Side-chain replacements in a minibinder for polyketide cyclase

Target, polyketide cyclase: MPTPIDVTFERTFNGTPRRIYQLLAEMGTSQDAIWPFASQPFMRTAGPLTPGVTEEWHNGIHALLESAEPERSIVWRIDTEGIDGTHAFSLAQDGRKVTLTHRLSATLSDTEGRLLWRRLEEAHERSINGLFDKLARVLKR

Starting binder, 68 residues: NKHLEKLNGIINEFKKLEIFVKQVFSFPLASLKGLRKLERFAKKFYKDLIKELRKLIKEVRRDRGGNR

The site combines the target's strand residues E55 and W57 with loops carrying G28 to S30, S39 to A46, D79 and E81. The binder meets it with two helices and the loop between them. All structures and binding outcomes here are computed estimates, not measurements. Each round alters the working design, the best binder so far.

1. Problem: If we make D48→L, do we lose predicted affinity? Solution: Yes, predicted affinity falls. In binder helix 2, leucine rests against target A46 as aspartate does, and binder K37 and K44 even gain polar contacts. The contacts do not explain the loss, though this spot may prefer a polar side chain. We keep the starting binder.

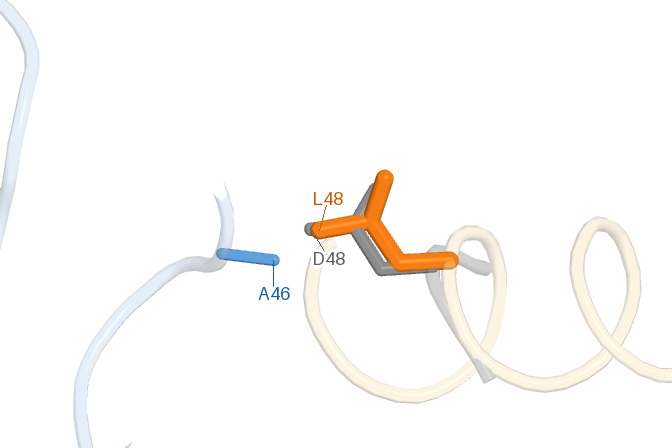
D48→L beside target A46, with the old side chain gray, the new one orange and the target blue. The close-ups each come from a single predicted structure, whose polar contacts are dashed; a bond that most other predictions lack is treated as absent in the text.

2. Problem: Would F27→D/L38→A make the binder better? Solution: Probably, yes. Binder loop residue 27 trades contact with target G60 for a salt bridge to target R119, while the smaller A38 in helix 2 still touches target W57. Binder K16 and K44 also gain polar contacts. Charge pairing or a roomier fit could be responsible, but neither replacement is tested alone. Both enter the working design.

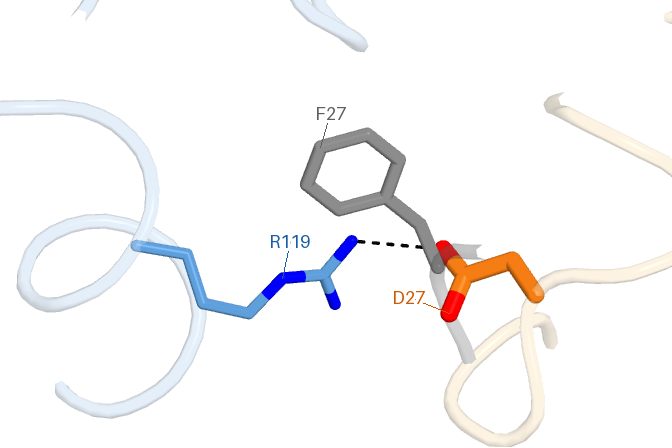
F27→D near target R119, with the old binder laid onto the new pose.

3. Problem: In which direction does K16→R/L29→K shift predicted affinity? Solution: Downward; it is expected to drop. Arginine in helix 1 preserves the hydrogen bonds to the backbone of target G28 and F42 but loses contact with target P41. In the binder loop, a leucine lying against target L115 and R119 becomes a positive charge near that arginine. Repulsion, poorer packing or both may contribute, and we discard the pair.

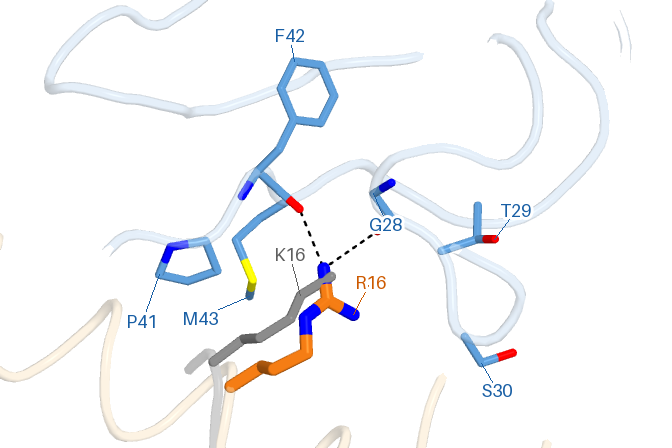
K16→R with target G28, P41, F42 and M43.

4. Problem: If we make G34→M, does modelled affinity suffer? Solution: No, it is predicted to hold. Glycine in helix 2 only grazes target W57 and E81, whereas methionine lies against the tryptophan. The added nonpolar contact brings no clear benefit, so glycine stays.

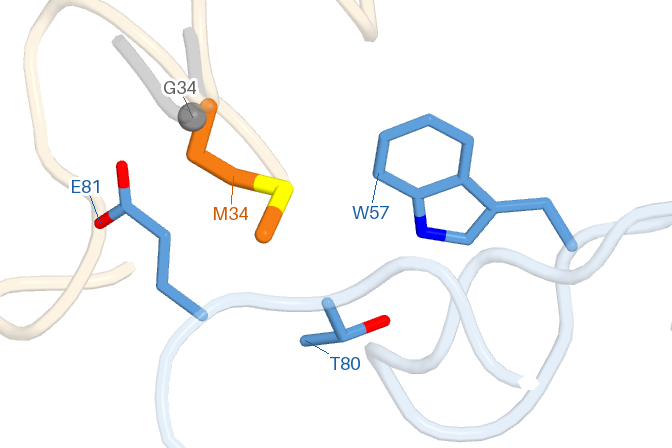
G34→M with target W57, T80 and E81.

5. Problem: Would K16→V improve the binder? Solution: Probably not; it looks worse. Valine still touches target P41 and M43 but cannot donate hydrogen bonds to the backbone of target G28 and F42. Lysine seems to suit this loop by offering both a nonpolar stem and a polar tip, and we retain it.

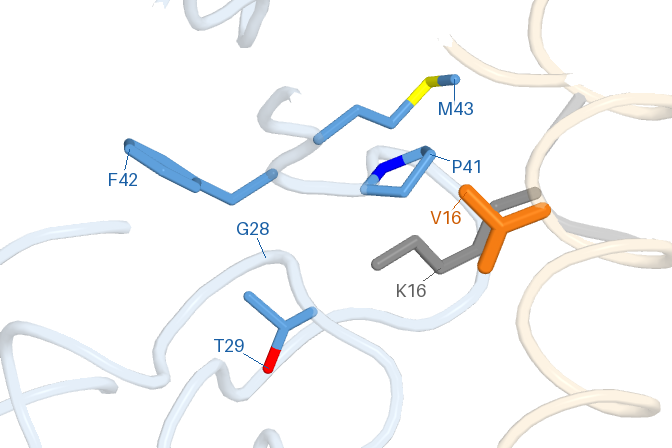
K16→V with target G28, P41, F42 and M43.

6. Problem: Which way does F20→K move predicted affinity? Solution: Downward, with a large predicted loss. Phenylalanine in helix 1 sits against target M43 and W57. Lysine reaches both, but presumably pays for placing a charge on a nonpolar surface suited to a ring. Binder K16 and I19 each lose a contact too. F20 stays.

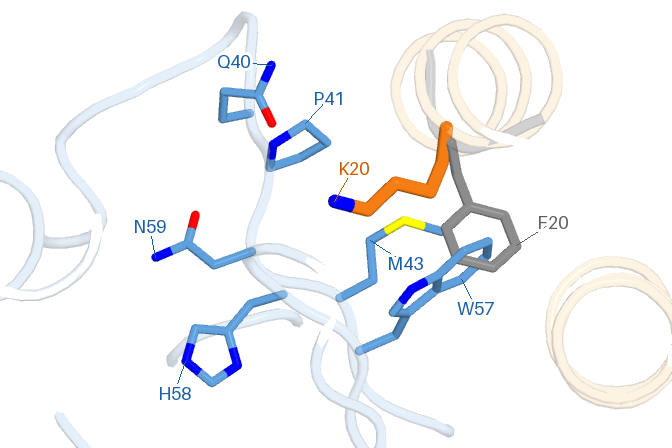
F20→K with target P41, M43 and W57.

7. Problem: If we make L29→F/D48→H, do we give up predicted affinity? Solution: No, it stays about level in the model. Phenylalanine only brushes target R119, and histidine touches target A46 without the backbone hydrogen bond that aspartate makes in the working design. Neither original interaction appears essential, but we adopt neither replacement.

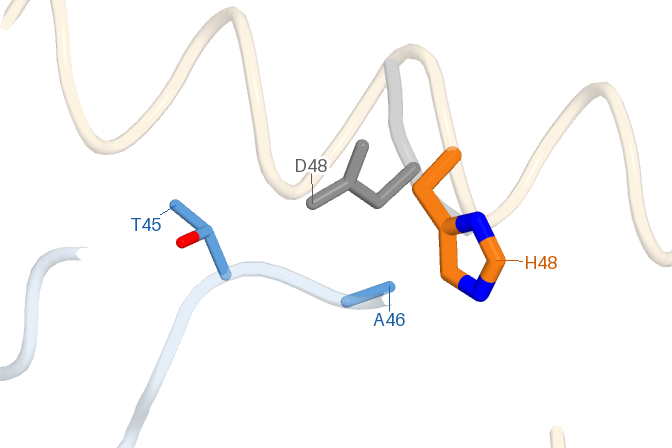
D48→H beside target T45 and A46.

8. Problem: Would F45→H give a better binder? Solution: Probably not; it looks unchanged. Histidine in helix 2 keeps contact with target M43 and loses target R44, which binder F41 now touches. A smaller, more polar ring apparently suffices. The working design keeps F45.

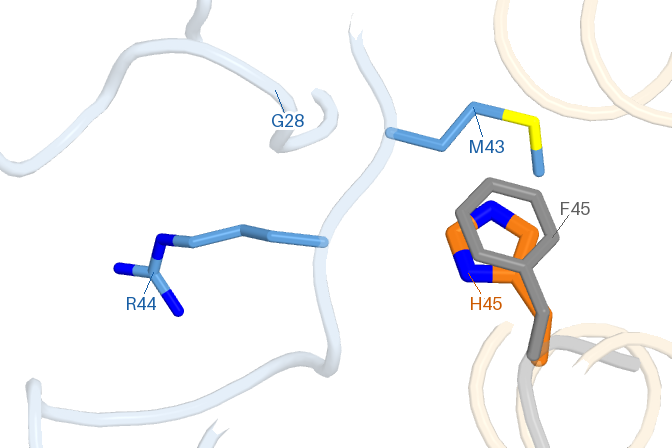
F45→H with target G28, M43 and R44.

9. Problem: In which direction does K16→I/K33→H shift computed affinity? Solution: Downward, by prediction. Like valine, isoleucine keeps the packing with target P41 and M43 and forfeits the backbone hydrogen bonds. Binder residue 33, in helix 2, touches target E81 either way. Round 5 makes position 16 the likelier cause, although histidine could contribute. We drop both.

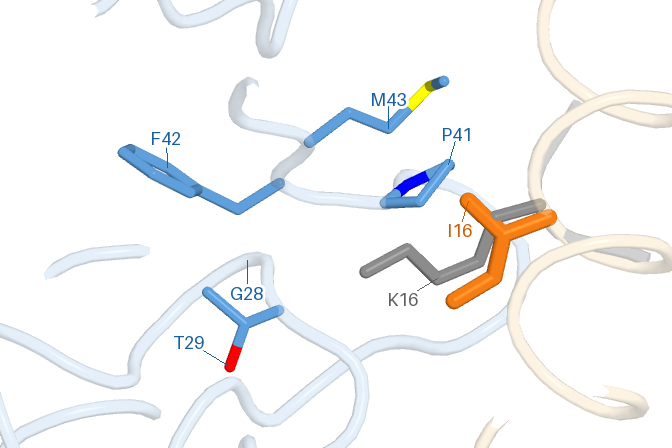
K16→I with target G28, P41, F42 and M43.

10. Problem: If we make K37→G/F45→E, do we lose predicted affinity? Solution: Yes, predicted affinity falls sharply. Glycine removes a helix 2 side chain that lies on target W57 and pairs with target D79, and it may also loosen the helix. Glutamate gives up the ring's packing against target M43 and R44. Binder K33 takes over the salt bridge without rescuing the design. We cannot separate the two effects and keep neither replacement.

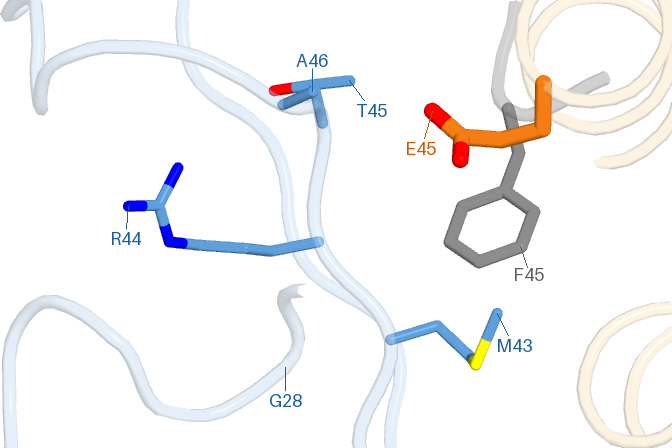
F45→E with target M43, R44, T45 and A46.

11. Problem: Would D48→N make the binder better? Solution: Probably not; it looks much the same. Asparagine stays against target A46 but loses the hydrogen bond to its backbone. As in round 7, a polar substitute is tolerated, suggesting that the negative charge is dispensable. D48 remains.

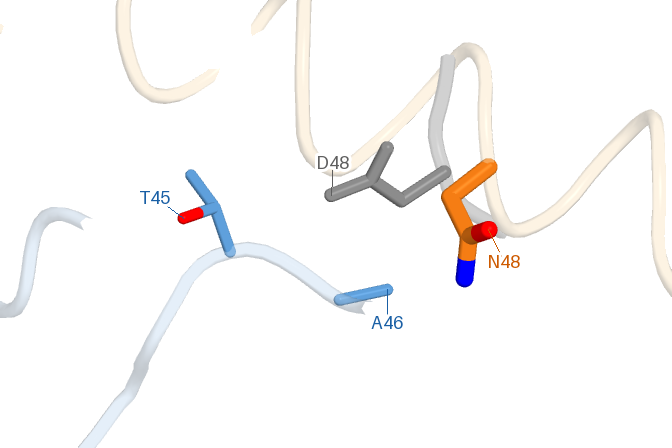
D48→N beside target T45 and A46.

12. Problem: Which way does E13→Q shift predicted affinity? Solution: Upward; it is expected to rise. Glutamate in helix 1 simply rests on target S30. Glutamine also touches target T29 and hydrogen-bonds to the backbone of target G28, while binder K16 gains a salt bridge to target D32. An amide can donate to a backbone carbonyl where a carboxylate cannot, which plausibly explains the gain. Q13 joins the working design.

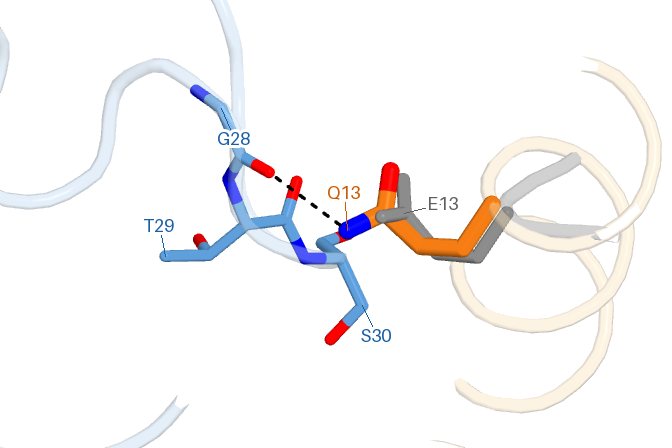
E13→Q with target G28, T29 and S30.

13. Problem: If we make F41→K/K44→R, does modelled affinity suffer? Solution: Yes, the predicted loss is large. In helix 2, binder F41 spans target M43, T45, E55, E56 and W57. Lysine exchanges that broad packing for a salt bridge to target E55 and contact with target H62. Arginine repeats the contacts of binder K44 with target T45, V53 and E55, so the missing ring is the likelier cause, though it is not isolated here. We reject the pair.

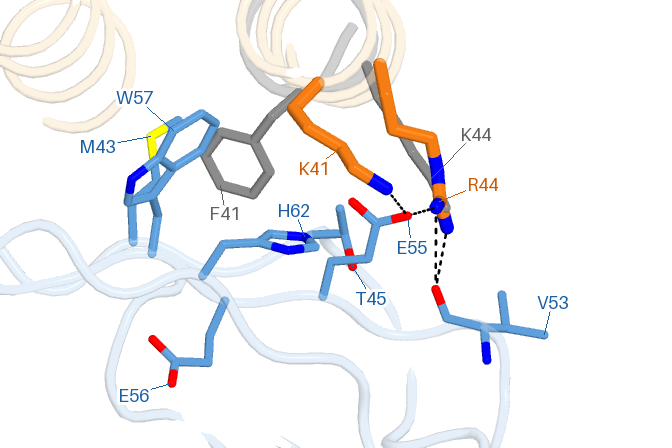
F41→K/K44→R with target M43, T45, V53, E55, W57 and H62.

14. Problem: Would G34→Q/R40→N improve the binder? Solution: Probably not; it looks unchanged. Glutamine reaches target W57, while asparagine in helix 2 loses arginine's salt bridge to target E55 and finds no lasting partner. The effects may cancel, or both may be small. The working design stands.

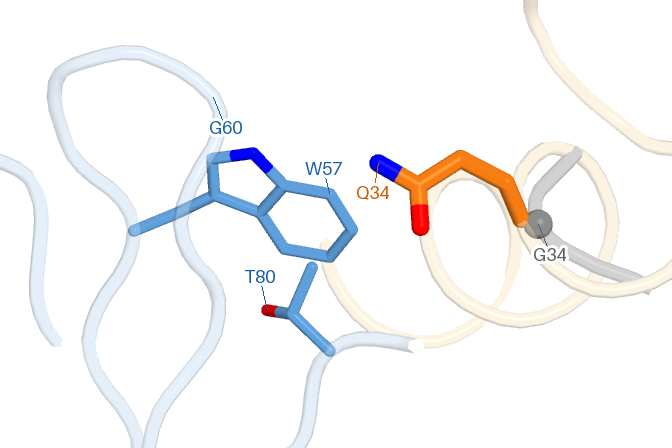
G34→Q with target W57, G60 and T80.

15. Problem: In which direction does F20→Y move computed affinity? Solution: Neither; it is predicted to stay about the same. Tyrosine preserves the packing on target M43 and W57 and adds a hydrogen bond to target H62, while binder K37 and A38 lose touch with the tryptophan. Together with round 6, this suggests that the ring is what matters. We keep F20.

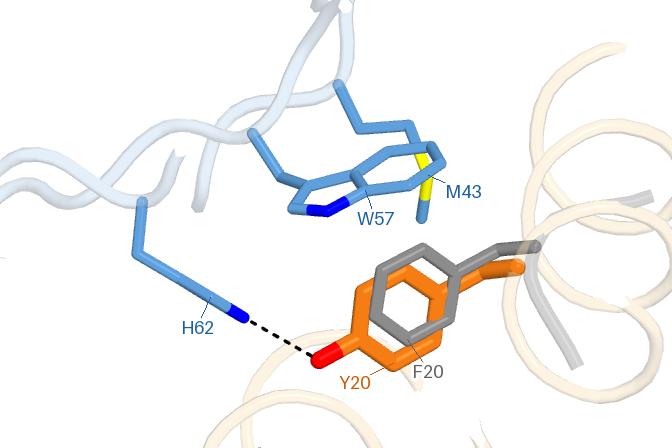
F20→Y with target M43, W57 and H62.

16. Problem: If we make L29→D/R40→Y, do we lose predicted affinity? Solution: No, predicted affinity is kept. Binder residue 29 hardly reaches target R119 before or after. Tyrosine replaces the salt bridge to target E55 with a hydrogen bond and packing, apparently an adequate exchange. Neither replacement carries forward.

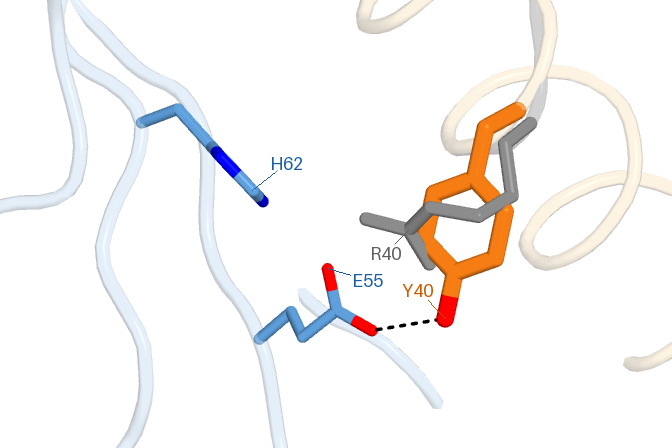
R40→Y with target E55 and H62.

17. Problem: Would F41→Y give a better binder? Solution: Probably not; it looks worse. Tyrosine keeps all of phenylalanine's partners, touches target H62 and hydrogen-bonds to the backbone of target M43. These contacts do not account for the decline; perhaps burying the hydroxyl costs more than its bond returns. F41 stays.

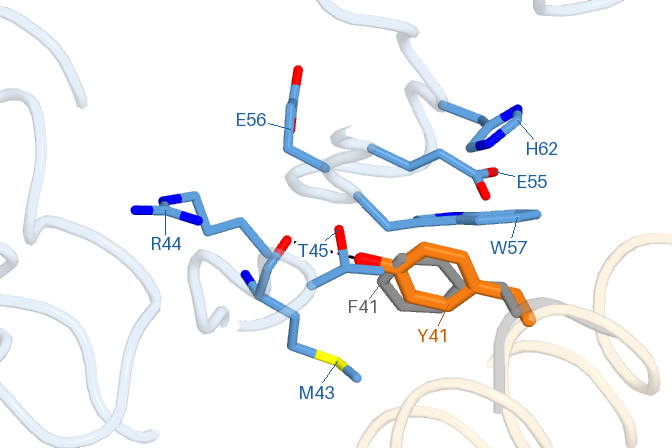
F41→Y with target M43, T45, E55, W57 and H62.

The best design overall comes from round 12, carries E13→Q/F27→D/L38→A and is predicted to bind far better than the start, with a confidently modelled interface.

Final binder: NKHLEKLNGIINQFKKLEIFVKQVFSDPLASLKGLRKAERFAKKFYKDLIKELRKLIKEVRRDRGGNR

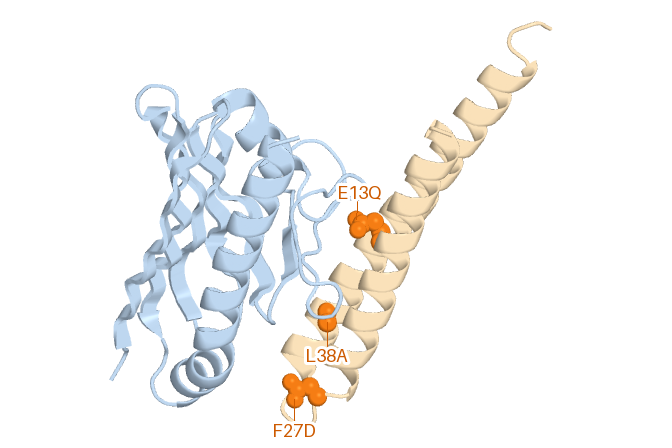
The final complex, with the target pale blue, the binder pale orange and the side chains of E13→Q/F27→D/L38→A as orange spheres.

The predictions favor an aromatic core over target M43 and W57, with phenylalanine at binder position 41, phenylalanine or tyrosine at 20, and phenylalanine or histidine alongside at 45. Around target G28, D32 and F42, they favor hydrogen-bond donors with enough reach, namely binder Q13 and K16. Binder D27 and A38 are favored as a pair, although the salt bridge to target R119 is not among the final contacts. Binder K37, facing target D79, seems worth keeping, though it is only replaced together with F45.

Binder positions 29, 34, 40 and 48 look more permissive, and extra contacts alone do not ensure a predicted gain. The predictions argue against lysine in the aromatic core, tyrosine at 41, branched nonpolar residues at 16, leucine at 48, and the combinations K16→R/L29→K and K37→G/F45→E.